The target was an AlpA family transcriptional regulator from Enterobacterales. Its site combined helical surfaces with neighbouring loops and the C-terminal tail, and the binder was a nanobody. All structures and binding outcomes here came from computation, and none was measured.

Target sequence: MRELRDDSLVDMKFMVEDAGFTPKFFYSQIKAGKLKPPTKIGRASRWEYCDYKSWKQSYTQSSRTVN

Starting nanobody: EVQLLESGGGEVQPGGSLRLSCAASGFTVSSSVMSWYRQAPGKQREWVSVIFVGGSTFYAESVKGRFTISRDNAKNTLYLQMSSLRAEDTAVYYCAKEKGRDGYGNSLDNFYWGQGTLVTVKP

Computed backbone of the complex, before any changes:
């Protein structure tokens, strides 16, 4: 696997394999405004690696306690 | 079926260390988002740490630098190494497997839970 920089582009497959969630889950996170929408390059959807990393940070720091 | 069995809890003096284990069955720990939570008496269950499938780890601010989450793929087991323990760390600690449900709101339904292991830090 090549080293990733903050401005590297990643695709849905990368995020599914790295985080362990499904594509449907990630699209729900985009719809909820929690993950930045992808940039289209041709027909392919791409995310900046830094935006994906920020999503992981925010996901874990959201309150997971009962209200 | 998913099962999680925590162990390693007990009484410890302030400044002491414990390693908690969570033996998993019915799924592969290394292919799942795994977390530790804790619940002190009379309080809500709170997040402690997470490890994502790709290996990245995150910690609640209150435990950063003192706790380490890890996993052993050969044993299908999640660990929490706790050091520099304080009285406020006294709680039942739970191993949790993420279900990956839509994350609207705060819901414990997003997890499979173990039964918990008690950690008591004595004065």
């Amino acid at each position: 696997m090549r080293e990733l920089r903050d401005d590297s582009l990643v695709d849905m497959k990368f995020m599914v394999e790295d985080a362990g969630f499904t594509p449907k889950f990630f699209y729900s996170q985009i719809k909820a405004g929690k993950l930045k929408p992808p940039t289209k390059i041709g027909r392919a959807s791409r995310w900046e690696y830094c935006d994906y990393k920020s999503w992981k940070q925010s996901y874990t720091q959201s309150s997971r306690t009962v209200n | 079926e998913v099962q999680l069995l925590e162990s390693g809890g007990g009484e410890v003096q302030p400044g002491g260390s414990l390693r908690l284990s969570c033996a998993a069955s019915g799924f592969t720990v290394s292919s799942s988002v795994m977390s530790w939570y804790r619940q002190a008496p009379g309080k809500q269950r709170e997040w402690v740490s997470v490890i994502f499938v790709g290996g990245s780890t995150f910690y609640a601010e209150s435990v950063k630098g003192r706790f380490t989450i890890s996993r052993d793929n050969a044993k299908n087991t999640l660990y929490l190494q706790m050091s520099s323990l304080r009285a406020e760390d006294t709680a039942v600690y739970y191993c949790a497997k993420e279900k990956g449900r839509d994350g609207y709101g705060n819901s414990l339904d997003n997890f499979y839970w173990g039964q918990g292991t008690l950690v008591t830090v004595k004065p």

Numbering ran sequentially along each chain, without an antibody scheme. Every mutation was in the binder, and each mutant was built on the current lead, the best design up to that point.

G54L/G100P changed two loops of the starting nanobody. G54 in CDR2 had shared a backbone hydrogen bond with target D18, while G100 in CDR3 had grazed target F21 and F25. The predicted binding verdict was a large improvement, and this mutant became the current lead. In a shifted pose, L54 still bonded to D18 and also rested against it and target F14, whereas P100 made no lasting contact. Leucine probably covered surface that glycine left bare, although the mutations were not tested separately.

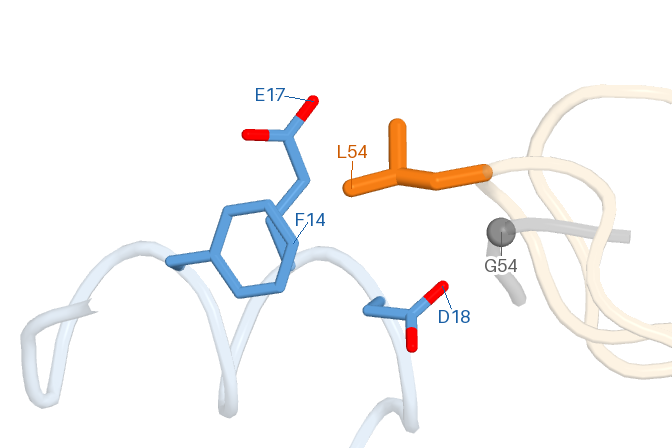
G54L beside target F14, E17 and D18, with the old side chain gray, the new one orange and target residues blue. These views use one predicted model apiece and draw its polar contacts as dashes; the text follows the consensus of the predictions, so the two can differ.

F52Q/R101T replaced a CDR2 ring that lay against target D18, A19, K56 and T60, and a CDR3 arginine that brushed target G20, F21, T22 and Y59. Once these mutations were introduced, the modelled interaction weakened greatly. No reliable pose emerged, but F52 had more contact to lose and was the likelier cause.

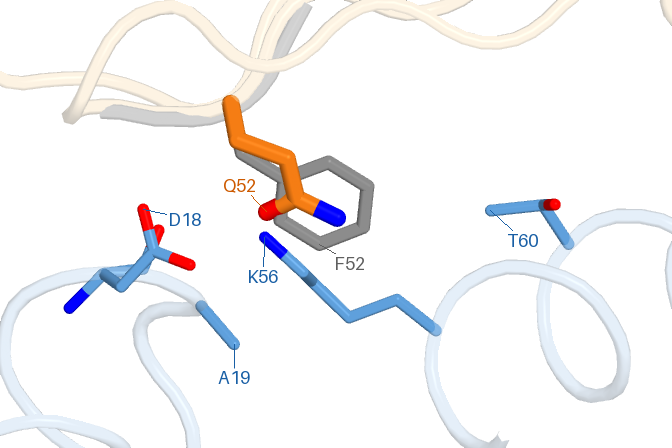
F52Q laid onto the earlier design's pose, with target D18, A19, K56 and T60.

F52R changed only that ring, with its contacts to target D18, A19, K56 and T60. The bottom line was far poorer predicted binding. Again the binder could not be placed with confidence. Arginine is large but flexible and charged, so this spot seemed to need a flat, nonpolar side chain.

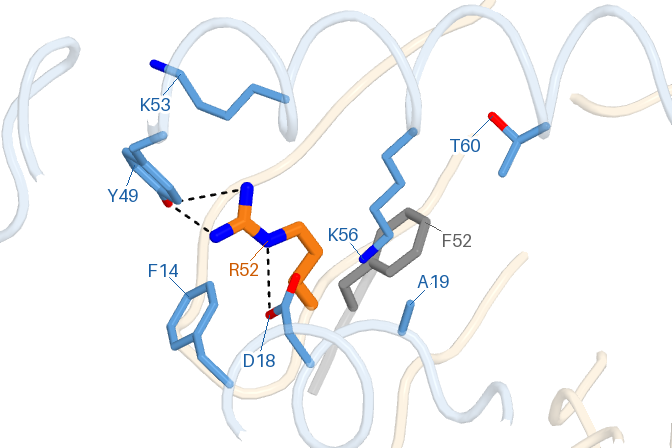
F52R among target F14, D18, A19, Y49, K53, K56 and T60.

S56K/G103T altered a CDR2 serine hydrogen-bonded to target K56 and a CDR3 glycine that skimmed target F25. Computed binding afterwards was worse than that of the current lead. The new lysine lost the hydrogen bond, and T103 still only skimmed F25. Repulsion between the two lysines plausibly outweighed new CDR3 contacts with target T22 and K24.

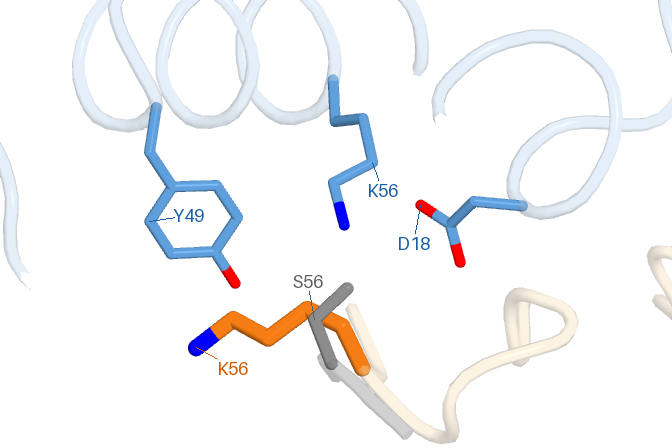
S56K near target D18, Y49 and K56.

S56D put a negative charge in place of the serine bonded to target K56. Compared with the current lead, it produced roughly equivalent predicted binding and was not kept. D56 formed a salt bridge with that lysine and a hydrogen bond to target Y49. The cost of stripping water from a carboxylate may have cancelled those gains.

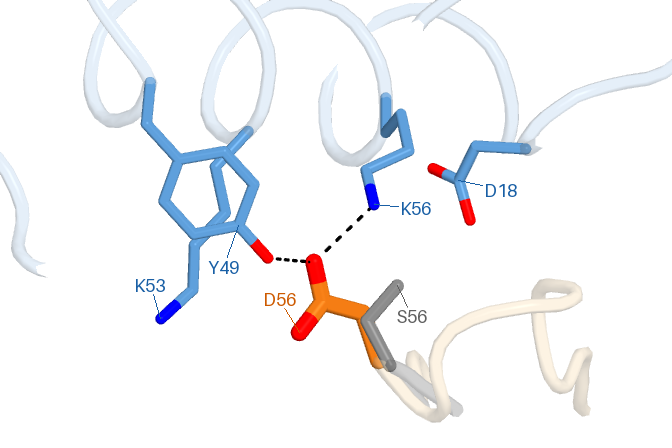
S56D near target D18, Y49, K53 and K56.

D102M/G103M placed methionines in CDR3, where D102 had lightly touched target T22 and both residues had grazed target F25. The computed verdict was steady binding, and the current lead stayed. M102 found no stable partner and M103 hardly reached F25, so the added hydrophobic surface probably remained in solvent.

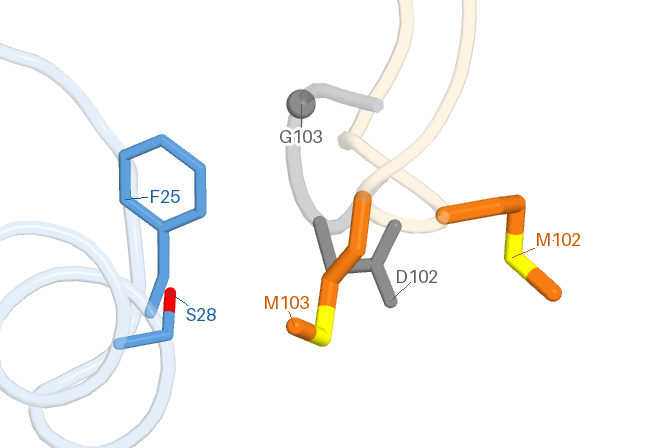
D102M/G103M with target F25 and S28, the old binder laid onto the new pose.

D102R reversed the charge of the aspartate at the fringe of target T22 and F25. With it introduced, the predicted interaction persisted essentially unaltered, and the mutation was left behind. R102 held no consistent contact, though binder Y104 and N106 gained contacts with target F25 and N67, respectively. Charge seemed to matter little at so peripheral a position.

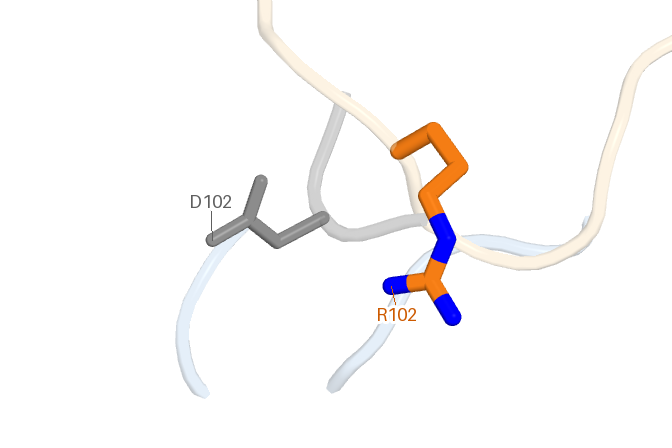
D102R, the old binder laid onto the new pose, with no target residue close enough to draw.

V53N/D102F changed that same fringe aspartate along with CDR2's V53, which leaned on target D18 and shared a backbone hydrogen bond with it. The net result was poorer modelled binding. N53 kept those contacts and added a bond to the backbone of target E17, while F102 had no regular partner. The contacts did not explain the loss.

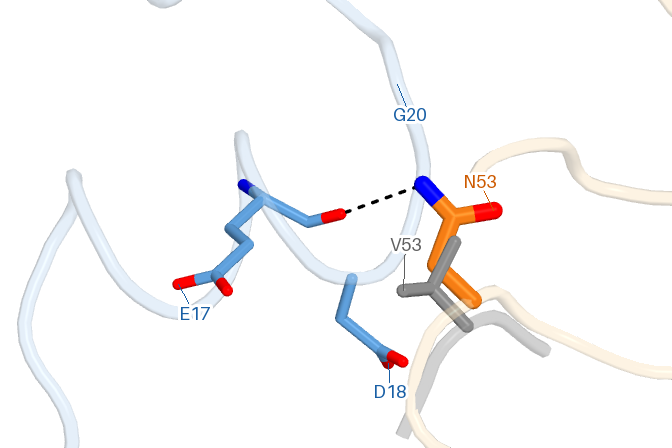
V53N beside target E17, D18 and G20.

V33Q/S107T replaced a CDR1 valine resting on target A19 and a CDR3 serine with no persistent contact. Predicted binding was on par with that of the current lead, which was retained. Q33 hydrogen-bonded to the backbone of A19, and T107 brushed target V66 and N67. A polar contact apparently replaced a nonpolar one at little net cost.

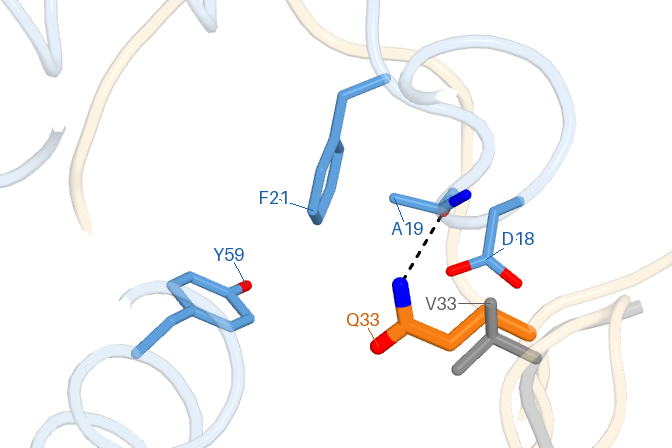
V33Q near target D18, A19, F21 and Y59.

L54F/P100G exchanged the leucine on target F14 and D18 for a ring and returned the disengaged proline to glycine. Against the current lead, it produced tighter predicted binding, and both mutations were carried forward. F54 kept the backbone bond to D18 and spread across target R2, F14, E17 and D18, while binder R101 gained a backbone bond to target G20. Broader packing, a freer CDR3 or both could have helped. The design now differed from the start only by G54F, which tied the cumulative gain to that position.

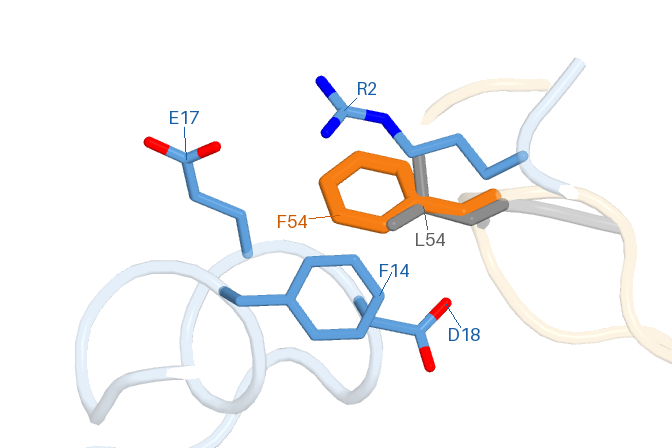
L54F against target R2, F14, E17 and D18.

S56V/F58V removed the hydroxyl bonded to target K56 and a CDR2 ring lying along target K53, K56 and Q57. The modelled verdict was greatly worsened binding. The pose moved, with binder V56 against target K56 and binder V58 against target Q57 and T60. Valine could supply neither the hydrogen bond nor the ring's reach, and either loss might have mattered.

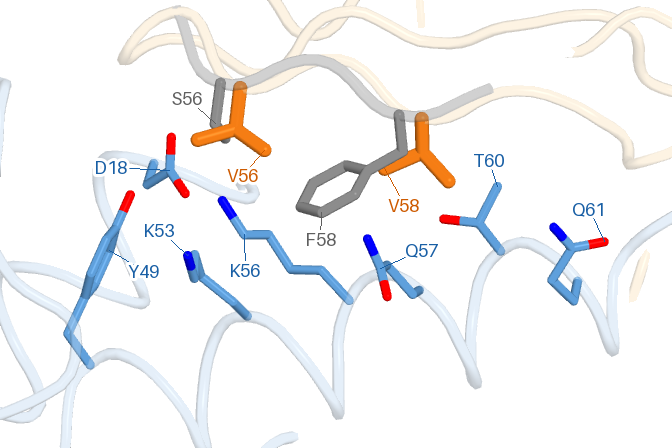
S56V/F58V with target D18, Y49, K53, K56, Q57, T60 and Q61.

F54A trimmed the ring spanning target R2, F14, E17 and D18 to a methyl group. Once it was introduced, the computed interaction weakened sharply. A54 held on to D18 alone, the pose shifted, and binder F52 lost its own packing against D18. The ring at 54 therefore appeared to help seat its neighbours too.

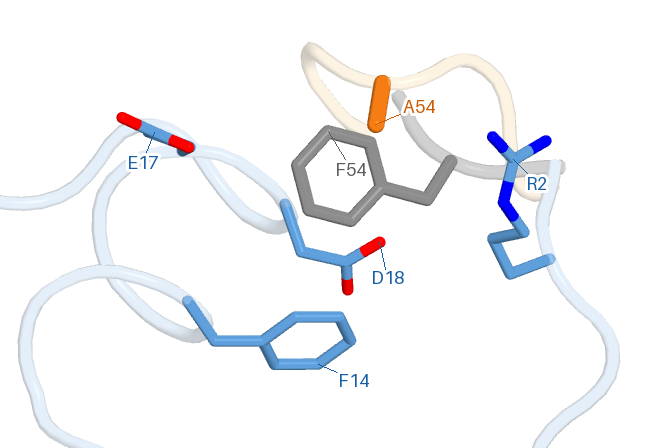
F54A beside target R2, F14, E17 and D18.

F54G/F58N removed both that ring, centred on target F14 and D18, and the one along target K53, K56 and Q57. The bottom line was much poorer predicted binding. In an altered pose, G54 kept only its backbone bond, and N58 hydrogen-bonded to target Q57 and T60. These polar links evidently could not replace the combined loss of packing.

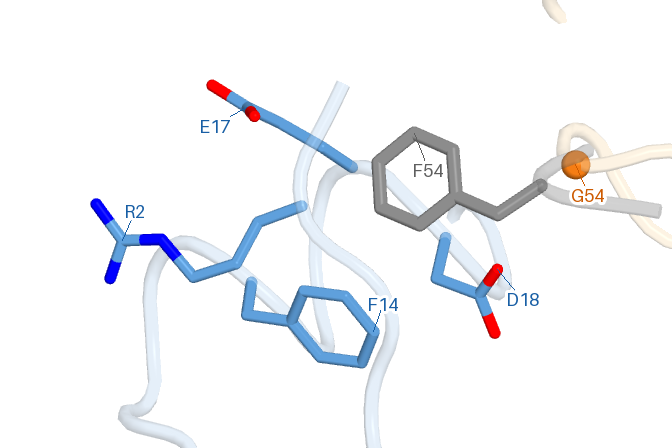
F54G beside target R2, F14, E17 and D18.

E98V changed a CDR3 glutamate that had formed a salt bridge with target R64 in the starting design but by now only lay against target F21. Predicted binding was better than that of the current lead, and this mutant took its place. V98 scarcely touched F21, yet the framework engaged the target's tail: binder Y37 met V66, binder Q44 met T65, and binder R45 formed a backbone bond with V66. Removing a charge that had lost its partner may have let the tail settle there.

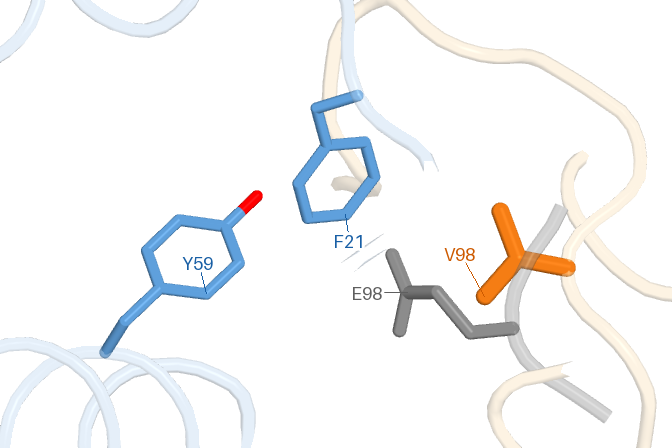
E98V near target F21 and Y59.

F58N/S107D replaced the ring on target K56 and Q57 and a serine grazing target V66 and N67. The computed verdict was far worse binding. N58 touched Q57 and hydrogen-bonded to target T60 and the K56 backbone, while D107 stayed marginal. Loss of the ring was the likelier cause, though the added charge could not be excluded.

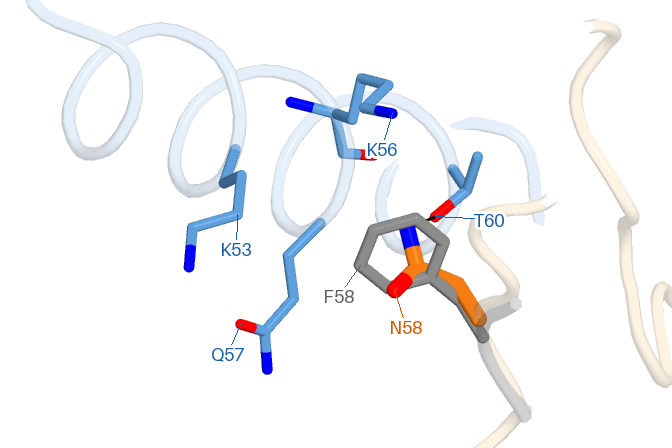
F58N along target K53, K56, Q57 and T60.

F54V substituted a small branched side chain for the ring now covering target M1, F14, E17 and D18. With valine in place, the modelled interaction weakened greatly. V54 retained F14 and D18 but missed M1 and E17, suggesting that hydrophobicity without reach was insufficient.

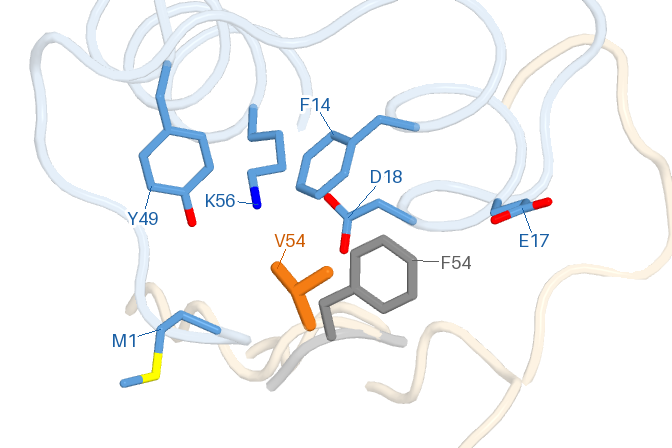
F54V among target M1, F14, E17, D18, Y49 and K56.

F52P/G103L changed the ring on target D18, A19 and K56 and a glycine in faint contact with target F21, F25 and Y59. The upshot was far poorer predicted binding. There was no trustworthy pose to inspect. Proline removed the aromatic surface and may have distorted CDR2, though leucine's share remained unknown.

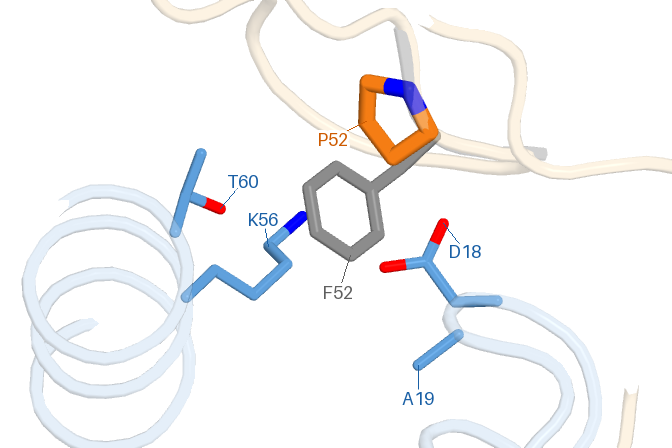
F52P laid onto the earlier design's pose, with target D18, A19, K56 and T60.

R101W replaced an arginine that lay across target F21 and T22 and hydrogen-bonded to the backbones of target G20 and T22. Compared with the current lead, it produced looser predicted binding. W101 kept only the F21 contact, and binder F111 lost target V66. This loop seemed to suit a slender hydrogen-bond donor better than a bulky ring.

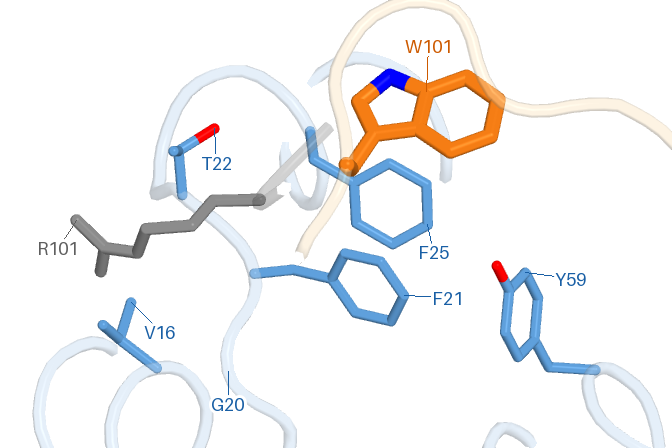
R101W near target V16, G20, F21, T22, F25 and Y59.

The best design overall was the E98V mutant, which carried G54F/E98V relative to the start. It was predicted to bind far better than the starting nanobody, with a confidently modelled interface.

Final nanobody: EVQLLESGGGEVQPGGSLRLSCAASGFTVSSSVMSWYRQAPGKQREWVSVIFVFGSTFYAESVKGRFTISRDNAKNTLYLQMSSLRAEDTAVYYCAKVKGRDGYGNSLDNFYWGQGTLVTVKP

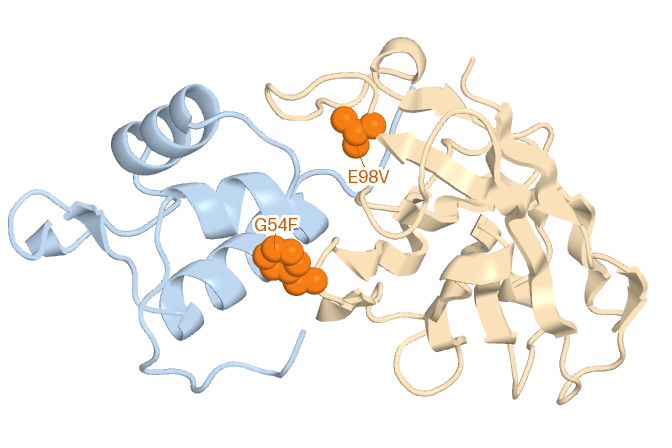
The whole final complex, target pale blue and binder pale orange, with side chains that differ from the start as orange spheres.

The predictions favored an aromatic CDR2 against the target's helices: binder F52 on D18, A19 and K56, binder F54 over F14, E17 and D18, and binder F58 along K56 and Q57. Single mutations supported the first two, whereas F58 was only changed in pairs. Nearby, they favored keeping binder V53 and giving target K56 a serine or aspartate partner at binder position 56. In CDR3, they preferred valine to glutamate at 98, with the target's tail against the framework, and arginine to tryptophan at 101, while binder position 102 tolerated varied chemistry. The changes to avoid were shrinking the CDR2 rings, trading them for polar side chains and, probably, setting a positive charge opposite target K56.